Designing an antibody against a lipoxygenase domain-containing protein

The target is a lipoxygenase domain-containing protein from fabids: MSDCDQFSCFRDEEFSRQTLAGLNPYSIELVTEWPLKSKLDPEIYGPPESLITTELVEKEIKGCMTVNEALEGKRIFILDYHDLYMPFVNKVREIEGTTLYGSRTLFFLTEDGTLRPVAIELTRPPVGDKPQWKQAFTPTWAVEAR

The starting antibody Fv, with its heavy (HC) and light (LC) chains each numbered sequentially: VH: QVQLKQSDAELVKPGASVKISCKASGYTSSNLYIHWVKQKPEQGLDWIGYIKLKSGKAKYNEKFKDKVTLTADKSSSTASMHLNSLTSEDSAVYFCKRYTENGEYWGQGTTLTVSS VL: DILMTQSHKFMSTSVGDRVSITCKASQDIFFELAWYQQKPGRSPKVLIYSAFSRATGVPDRFTGSGSGTDFTLTISNVQSEDLTDYFCQQDYRYPETFGVGTKLELK

This is the structural model for those sequences.
């Protein structure tokens, strides 16, 4: 239950075919590998598995198609900053008033050409004696969490 | 599965010193920190600090730096908290705790009574 | 130090009700908040860590929500054993700090 519906704050009305050149080194990309998995060393960064699972995605697209069908149809896109940000998360947290998480935002391309957000995943790597923390947020989760 | 077992309740006189211990069992990881927490009735909980069992390095809440010394014995997997110059304000229940993969483990608590 | 404020020291409820206990941090602590239950004479027991994550063995009637500065522990279908003390705690910055607690009582 947040002050802002996270999916209404994200590019729910995204200009789905535009790319912001030079401002975002990690643009929205087509998902070509499934399941989503970190390539970072799990001894250092914790379990590599994403909480954005096949079951989660199929629930959020209301069974319109399977994830395999969506992948073959090039309907699943991602902003994947997880592996880029994870090595810096603990260092950034040393700065007062700032934080960083490994993050993924998964999108489904609808038939009208809109990229609709399906899930956001946040990850904090192990820090000191605290283990990895990971959470997925979805439109369905936001409604049910109230 | 790690368990934390603390030493028995203590009754001591003002001005004395005391050592409260916390033994970790069932643990083999080198990255174990033992945190200490003070609880007085009606005053809530205060975080005292932590100690790394392997290295013996500690971090203290500034509030307790002149009262508390934390030590570790790696061979016995035991952390100890030493309180000096005891007064009635030190009467409390003291807990050790650690973070785990799916939450936290807390010791059973050690009651310290400072009485004249 | 980050001040953790639980605005209600006492709350009354009935078995079977839904109750929400609130906690406010004096600065942004993002998701770095835990909720504890403590029964008289016992150690605190963590219920929720990282704002949302239920600790092992904790019934699913306990849920955490919120982020930033405003956090809520919700107990659905309150049971008689739930009528005890609840604390929030931040572990974003040292020193770790606790709320003063909310005692849940029978109405």

Every structure and outcome here reflects how a prediction model sees the interface, and none comes from an experiment.

What does HC E104S + LC F52L do to the starting design? The modelled interface improves, and this mutant becomes the working design. In CDR-L2, leucine keeps the phenylalanine's contacts with target Q135 and F137 but loses target W141. HC 104 makes no lasting contact either way, and LC D91 loses its salt bridge to target K130, so the contacts do not explain the gain.

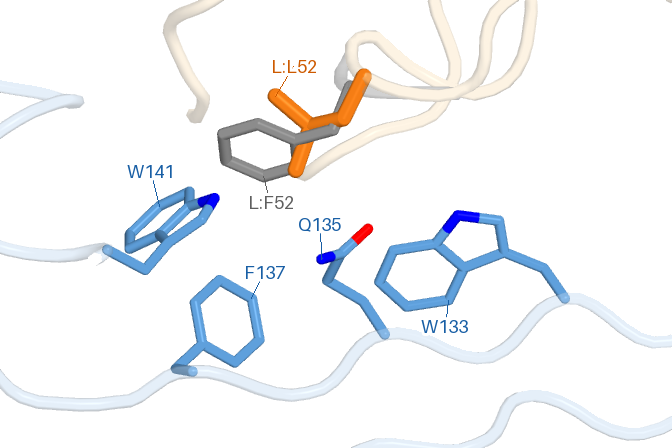
LC F52L beside target Q135, F137 and W141, with the old side chain gray, the new one orange and target residues blue. The close-ups each come from a single predicted structure, whose polar contacts are dashed; a bond that most other predictions lack is treated as absent in the text.

How does LC F30R + L52F compare? The modelled interface holds level, so the working design stays. In CDR-L1, arginine adds hydrogen bonds to target T99 and the T98 backbone, while F52 regains target W141. The extra contacts bring no net benefit.

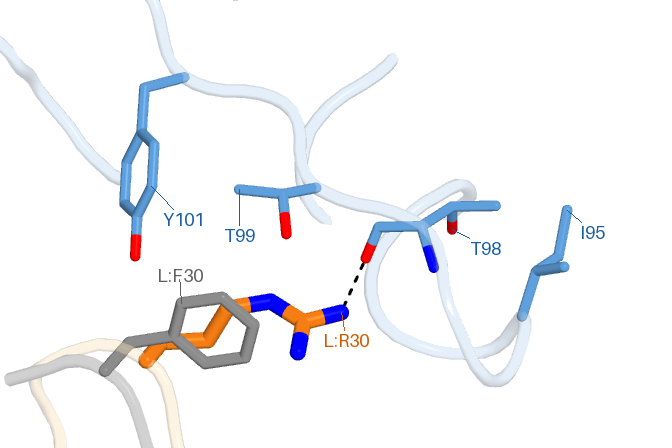
LC F30R with target T98, T99 and Y101.

What happens with LC F31L + Y92G? The modelled interface deteriorates. LC F31 lies against target W133 and F137, whereas leucine reaches only W133. In CDR-L3, glycine gives up the tyrosine's contact with target R93. Both mutations remove a ring, and either loss of packing could be responsible.

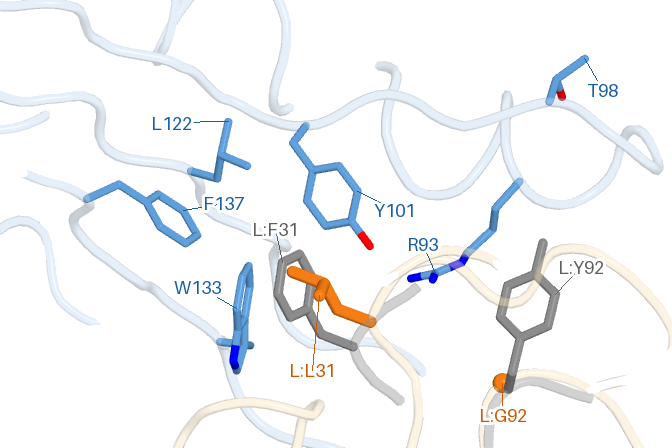
LC F31L + Y92G with target R93, W133 and F137.

What comes of HC Y99N + LC D91R? The modelled interface deteriorates sharply, and the antibody can no longer be placed reliably. HC Y99, in CDR-H3, had rested against target D129 and K130, and LC D91 against the same lysine. Removing the ring while bringing a positive charge near that lysine plausibly disrupts the site.

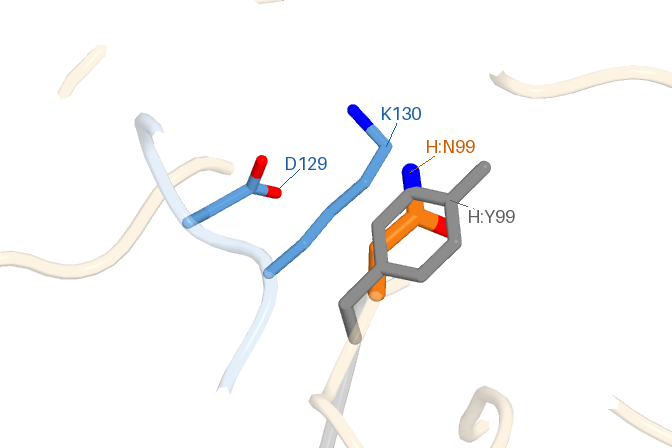
HC Y99N, laid onto the earlier design's pose, with target D129 and K130.

Does LC F30L + D91P make a difference? The modelled interface is essentially unchanged. L30 only grazes target T99 and Y101, and P91 loosens the contact with target K130, which gains a hydrogen bond from LC Y94. Aspartate therefore seems dispensable at LC 91, at least in this pairing.

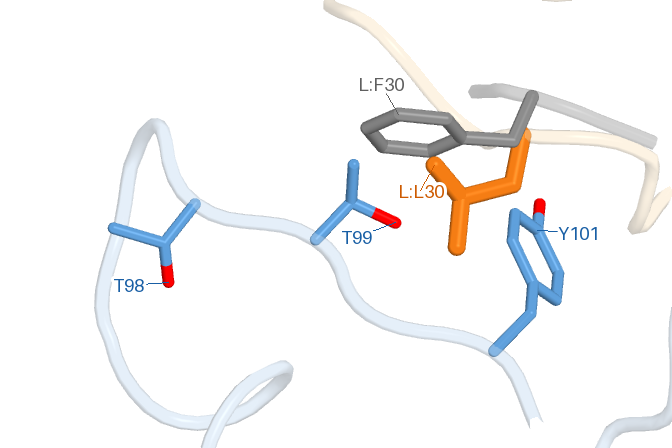
LC F30L with target T99 and Y101.

Where does HC Y33P + LC Y94K lead? It leads to a modelled interface that deteriorates. In CDR-H1, Y33 covers target G128 and D129, but proline meets only D129, and HC N31 loses its hydrogen bond to the target G128 backbone. LC K94 forms a salt bridge with target D129, which apparently cannot compensate.

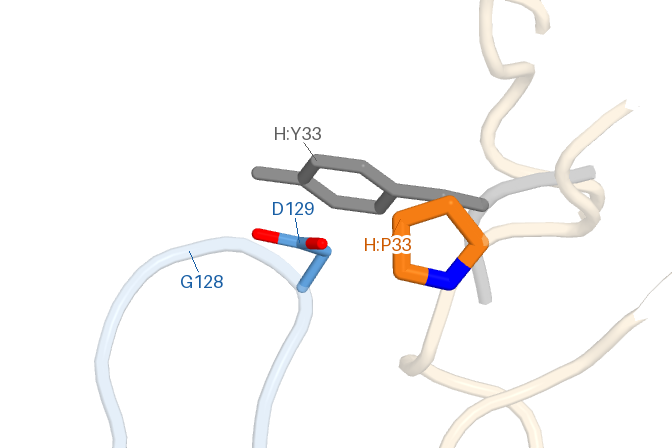
HC Y33P with target G128 and D129.

How does HC Y33E + S104Y fare? The modelled interface deteriorates. E33 makes a backbone hydrogen bond to target D129 but sets a negative charge beside that aspartate. The hydrogen bonds from HC N31 to target G128 and HC H35 to target D129 disappear. Since HC 104 still has no stable contact, position 33 is the likelier cause.

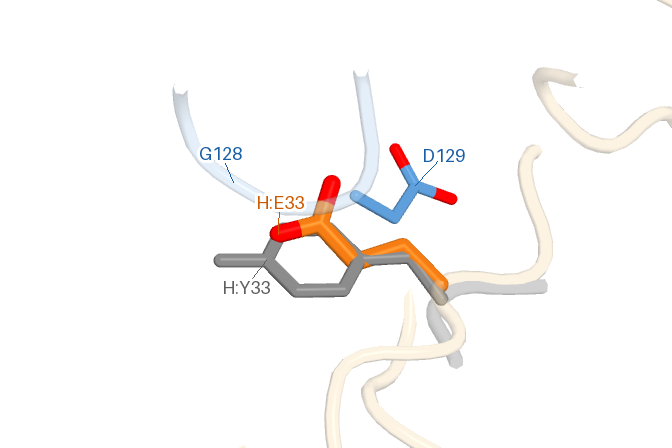
HC Y33E with target G128 and D129.

What is the effect of HC N31K + LC Y92L? The modelled interface improves, and both mutations enter the working design. HC K31 trades the asparagine's hydrogen bond for a glancing contact with target G128 and D129, and LC L92 meets target R93 more lightly than tyrosine did. A lysine near an aspartate may be electrostatically helpful, but the contacts themselves offer no explanation.

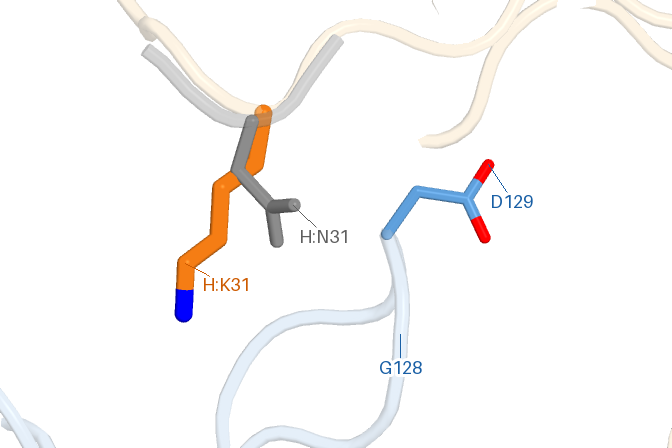
HC N31K with target G128 and D129.

What follows from HC Y33G + LC F31M? The modelled interface deteriorates. HC G33 loses target G128 and only brushes D129. LC F31 sits among target Y101, W133 and F137, while methionine keeps only Y101. A flexible chain probably covers this aromatic patch less well than a flat ring, though the two losses cannot be separated.

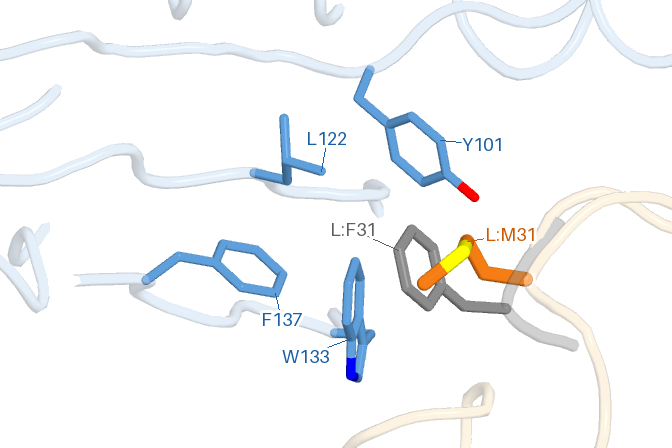
LC F31M with target Y101, W133 and F137.

What about HC Y33L + H35R? Here the modelled interface deteriorates. R35 turns the histidine's hydrogen bond with target D129 into a salt bridge, but L33 misses target G128. Every replacement of HC Y33 has lost that contact, suggesting that the broad ring suits a glycine-containing loop, whose backbone is exposed.

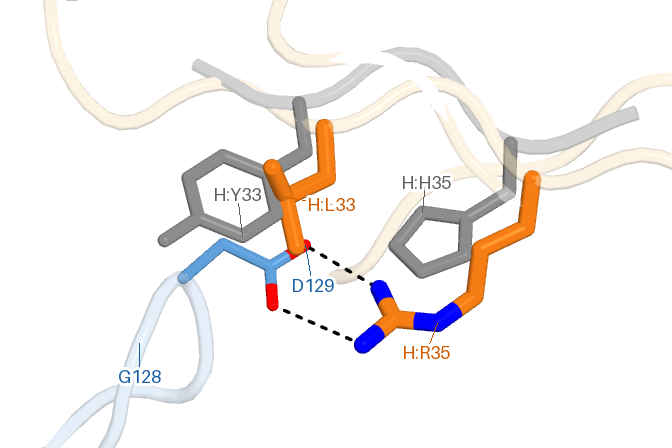
HC Y33L + H35R with target G128 and D129.

What does HC T100V + LC L52F + L92Y bring? With these, the modelled interface deteriorates. HC 100 only skims target P131 as either residue, and LC Y92 gains a hydrogen bond to the target T98 backbone. LC L52 contacts target Q135, F137 and W141 in the working design, and phenylalanine drops Q135, which may contribute.

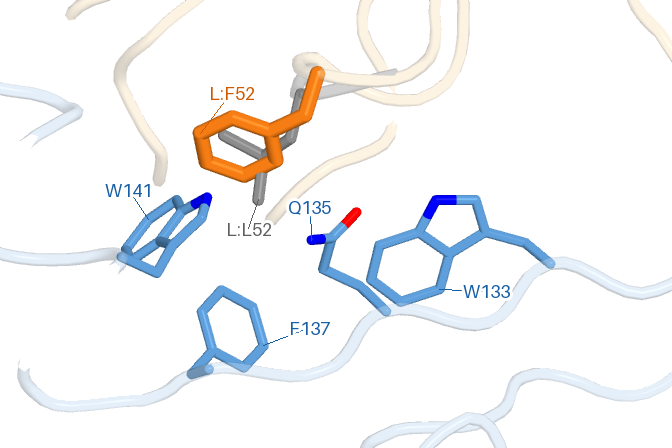
LC L52F with target Q135, F137 and W141.

How does the model respond to HC K31N + E101P + LC F30G? The modelled interface stays about the same, and nothing is carried forward. HC N31 recovers its bond to target G128, and HC P101 meets target P131 as glutamate did. LC G30 gives up packing against target R93, T98 and T99, but LC D28 and the LC F31 backbone gain hydrogen bonds to target T99 and Y101, respectively. Losing the ring may let CDR-L1 settle closer.

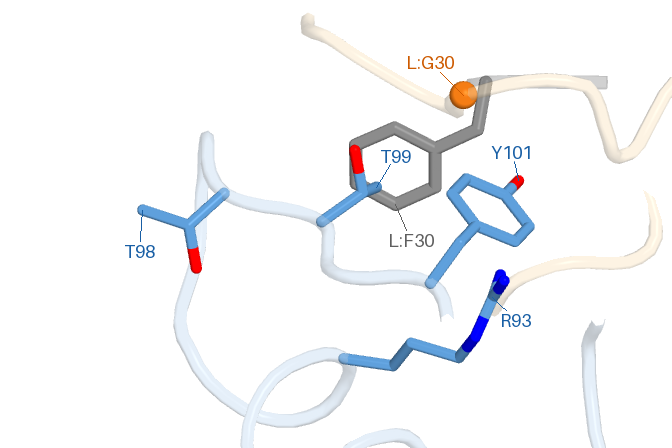
LC F30G with target R93, T98, T99 and Y101.

What results from HC H35K + LC L92V + R93A? The modelled interface deteriorates. HC K35 forms a salt bridge with target D129, while HC Y99 loses contact with that residue. LC V92 stays peripheral, and LC A93 loses the arginine's hydrogen bond to the backbone of target R93. That loss may matter, as may crowding around target D129.

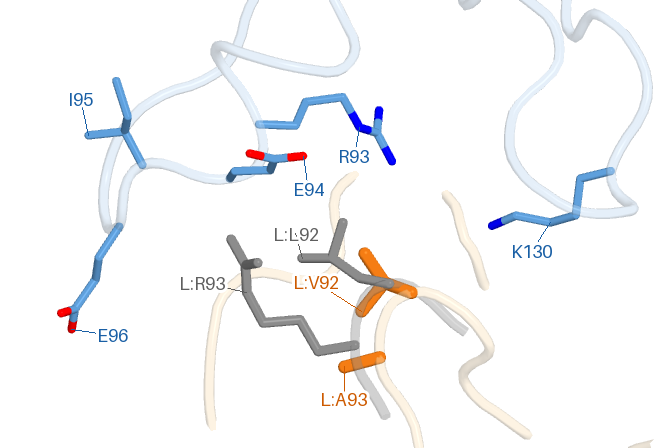
LC L92V + R93A with target R93, E94, I95 and K130.

How does LC D28Q + F30G + S50G turn out? The modelled interface improves, and all three join the working design. Where D28 had no lasting contact, the longer, neutral glutamine lies against target G97 and hydrogen-bonds to T99. G30 sheds the ring's packing, while LC E32 and the LC F31 backbone gain hydrogen bonds to target Y101. G50 eases away from target W133, which framework residue LC Y49 now meets. The glycines may make room for their neighbours.

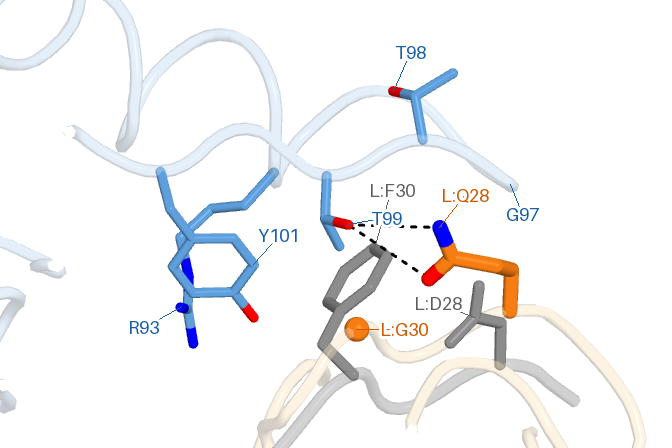
LC D28Q + F30G with target G97, T99 and Y101.

What changes with LC Q28D + G50S + L52F? The modelled interface deteriorates. D28 loses the hydrogen bond to target T99, S50 returns to target W133, and F52 loses target Q135. LC R93 also loses its bond to the target E94 backbone. LC G30 is still present, which suggests it is not enough without the residues replaced here.

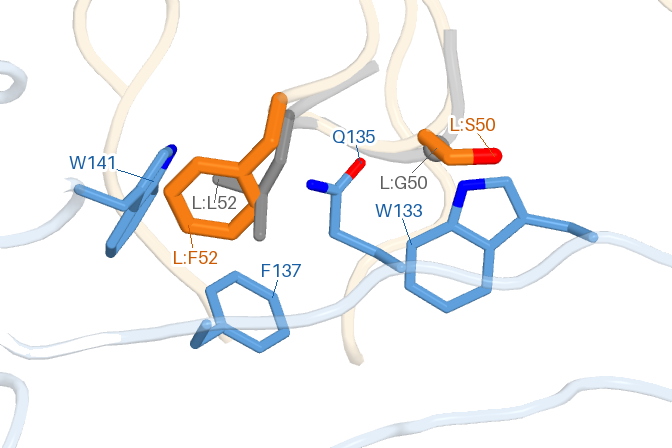
LC G50S + L52F with target W133, Q135, F137 and W141.

What happens under HC Y99E + LC E32Q + G50K? The modelled interface deteriorates severely, leaving no trustworthy arrangement of the complex. HC E99 would put an acid near target D129, LC Q32 cannot keep the glutamate's salt bridges to target R93 and R124, and LC K50 adds bulk beside target W133. Any of these could be responsible.

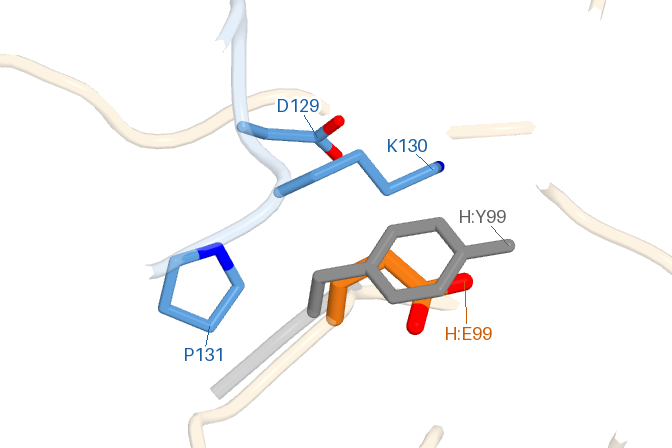
HC Y99E with target D129, K130 and P131.

The best design overall carries HC N31K + E104S and LC D28Q + F30G + S50G + F52L + Y92L, and its modelled interface is confidently predicted and greatly improved over the start: VH: QVQLKQSDAELVKPGASVKISCKASGYTSSKLYIHWVKQKPEQGLDWIGYIKLKSGKAKYNEKFKDKVTLTADKSSSTASMHLNSLTSEDSAVYFCKRYTENGSYWGQGTTLTVSS VL: DILMTQSHKFMSTSVGDRVSITCKASQQIGFELAWYQQKPGRSPKVLIYGALSRATGVPDRFTGSGSGTDFTLTISNVQSEDLTDYFCQQDLRYPETFGVGTKLELK

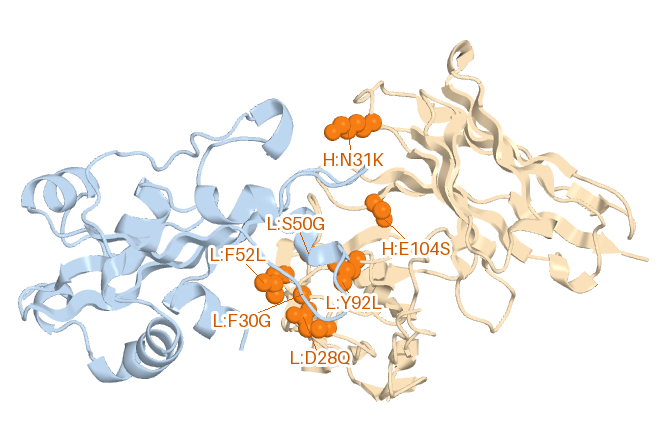
The final complex, with the target pale blue, the binder pale orange and side chains that differ from the start as orange spheres.

What does this target want from a binder? Mutations always came in groups, so the lessons for single positions are inferences. Around target G128, D129 and K130, the predictions favor tyrosines at HC 33 and 99, histidine at HC 35 and the untested glutamate at LC 96, which pairs with the lysine. The target's aromatic patch of Y101, W133, F137 and W141 suits phenylalanine at LC 31 and leucine at LC 52, with glycine at LC 50 leaving room nearby.

Along the target stretch from R93 to Y101, the predictions favor polar partners: glutamine at LC 28, glutamate at LC 32 for the target's arginines, and arginine at LC 93 for the backbone. LC 30 tolerates varied residues, with glycine in the best design. The predictions argue against removing the rings at HC 33, HC 99 and LC 31, placing acids beside target D129 or a positive charge beside target K130, and assuming that a new salt bridge will repay lost packing.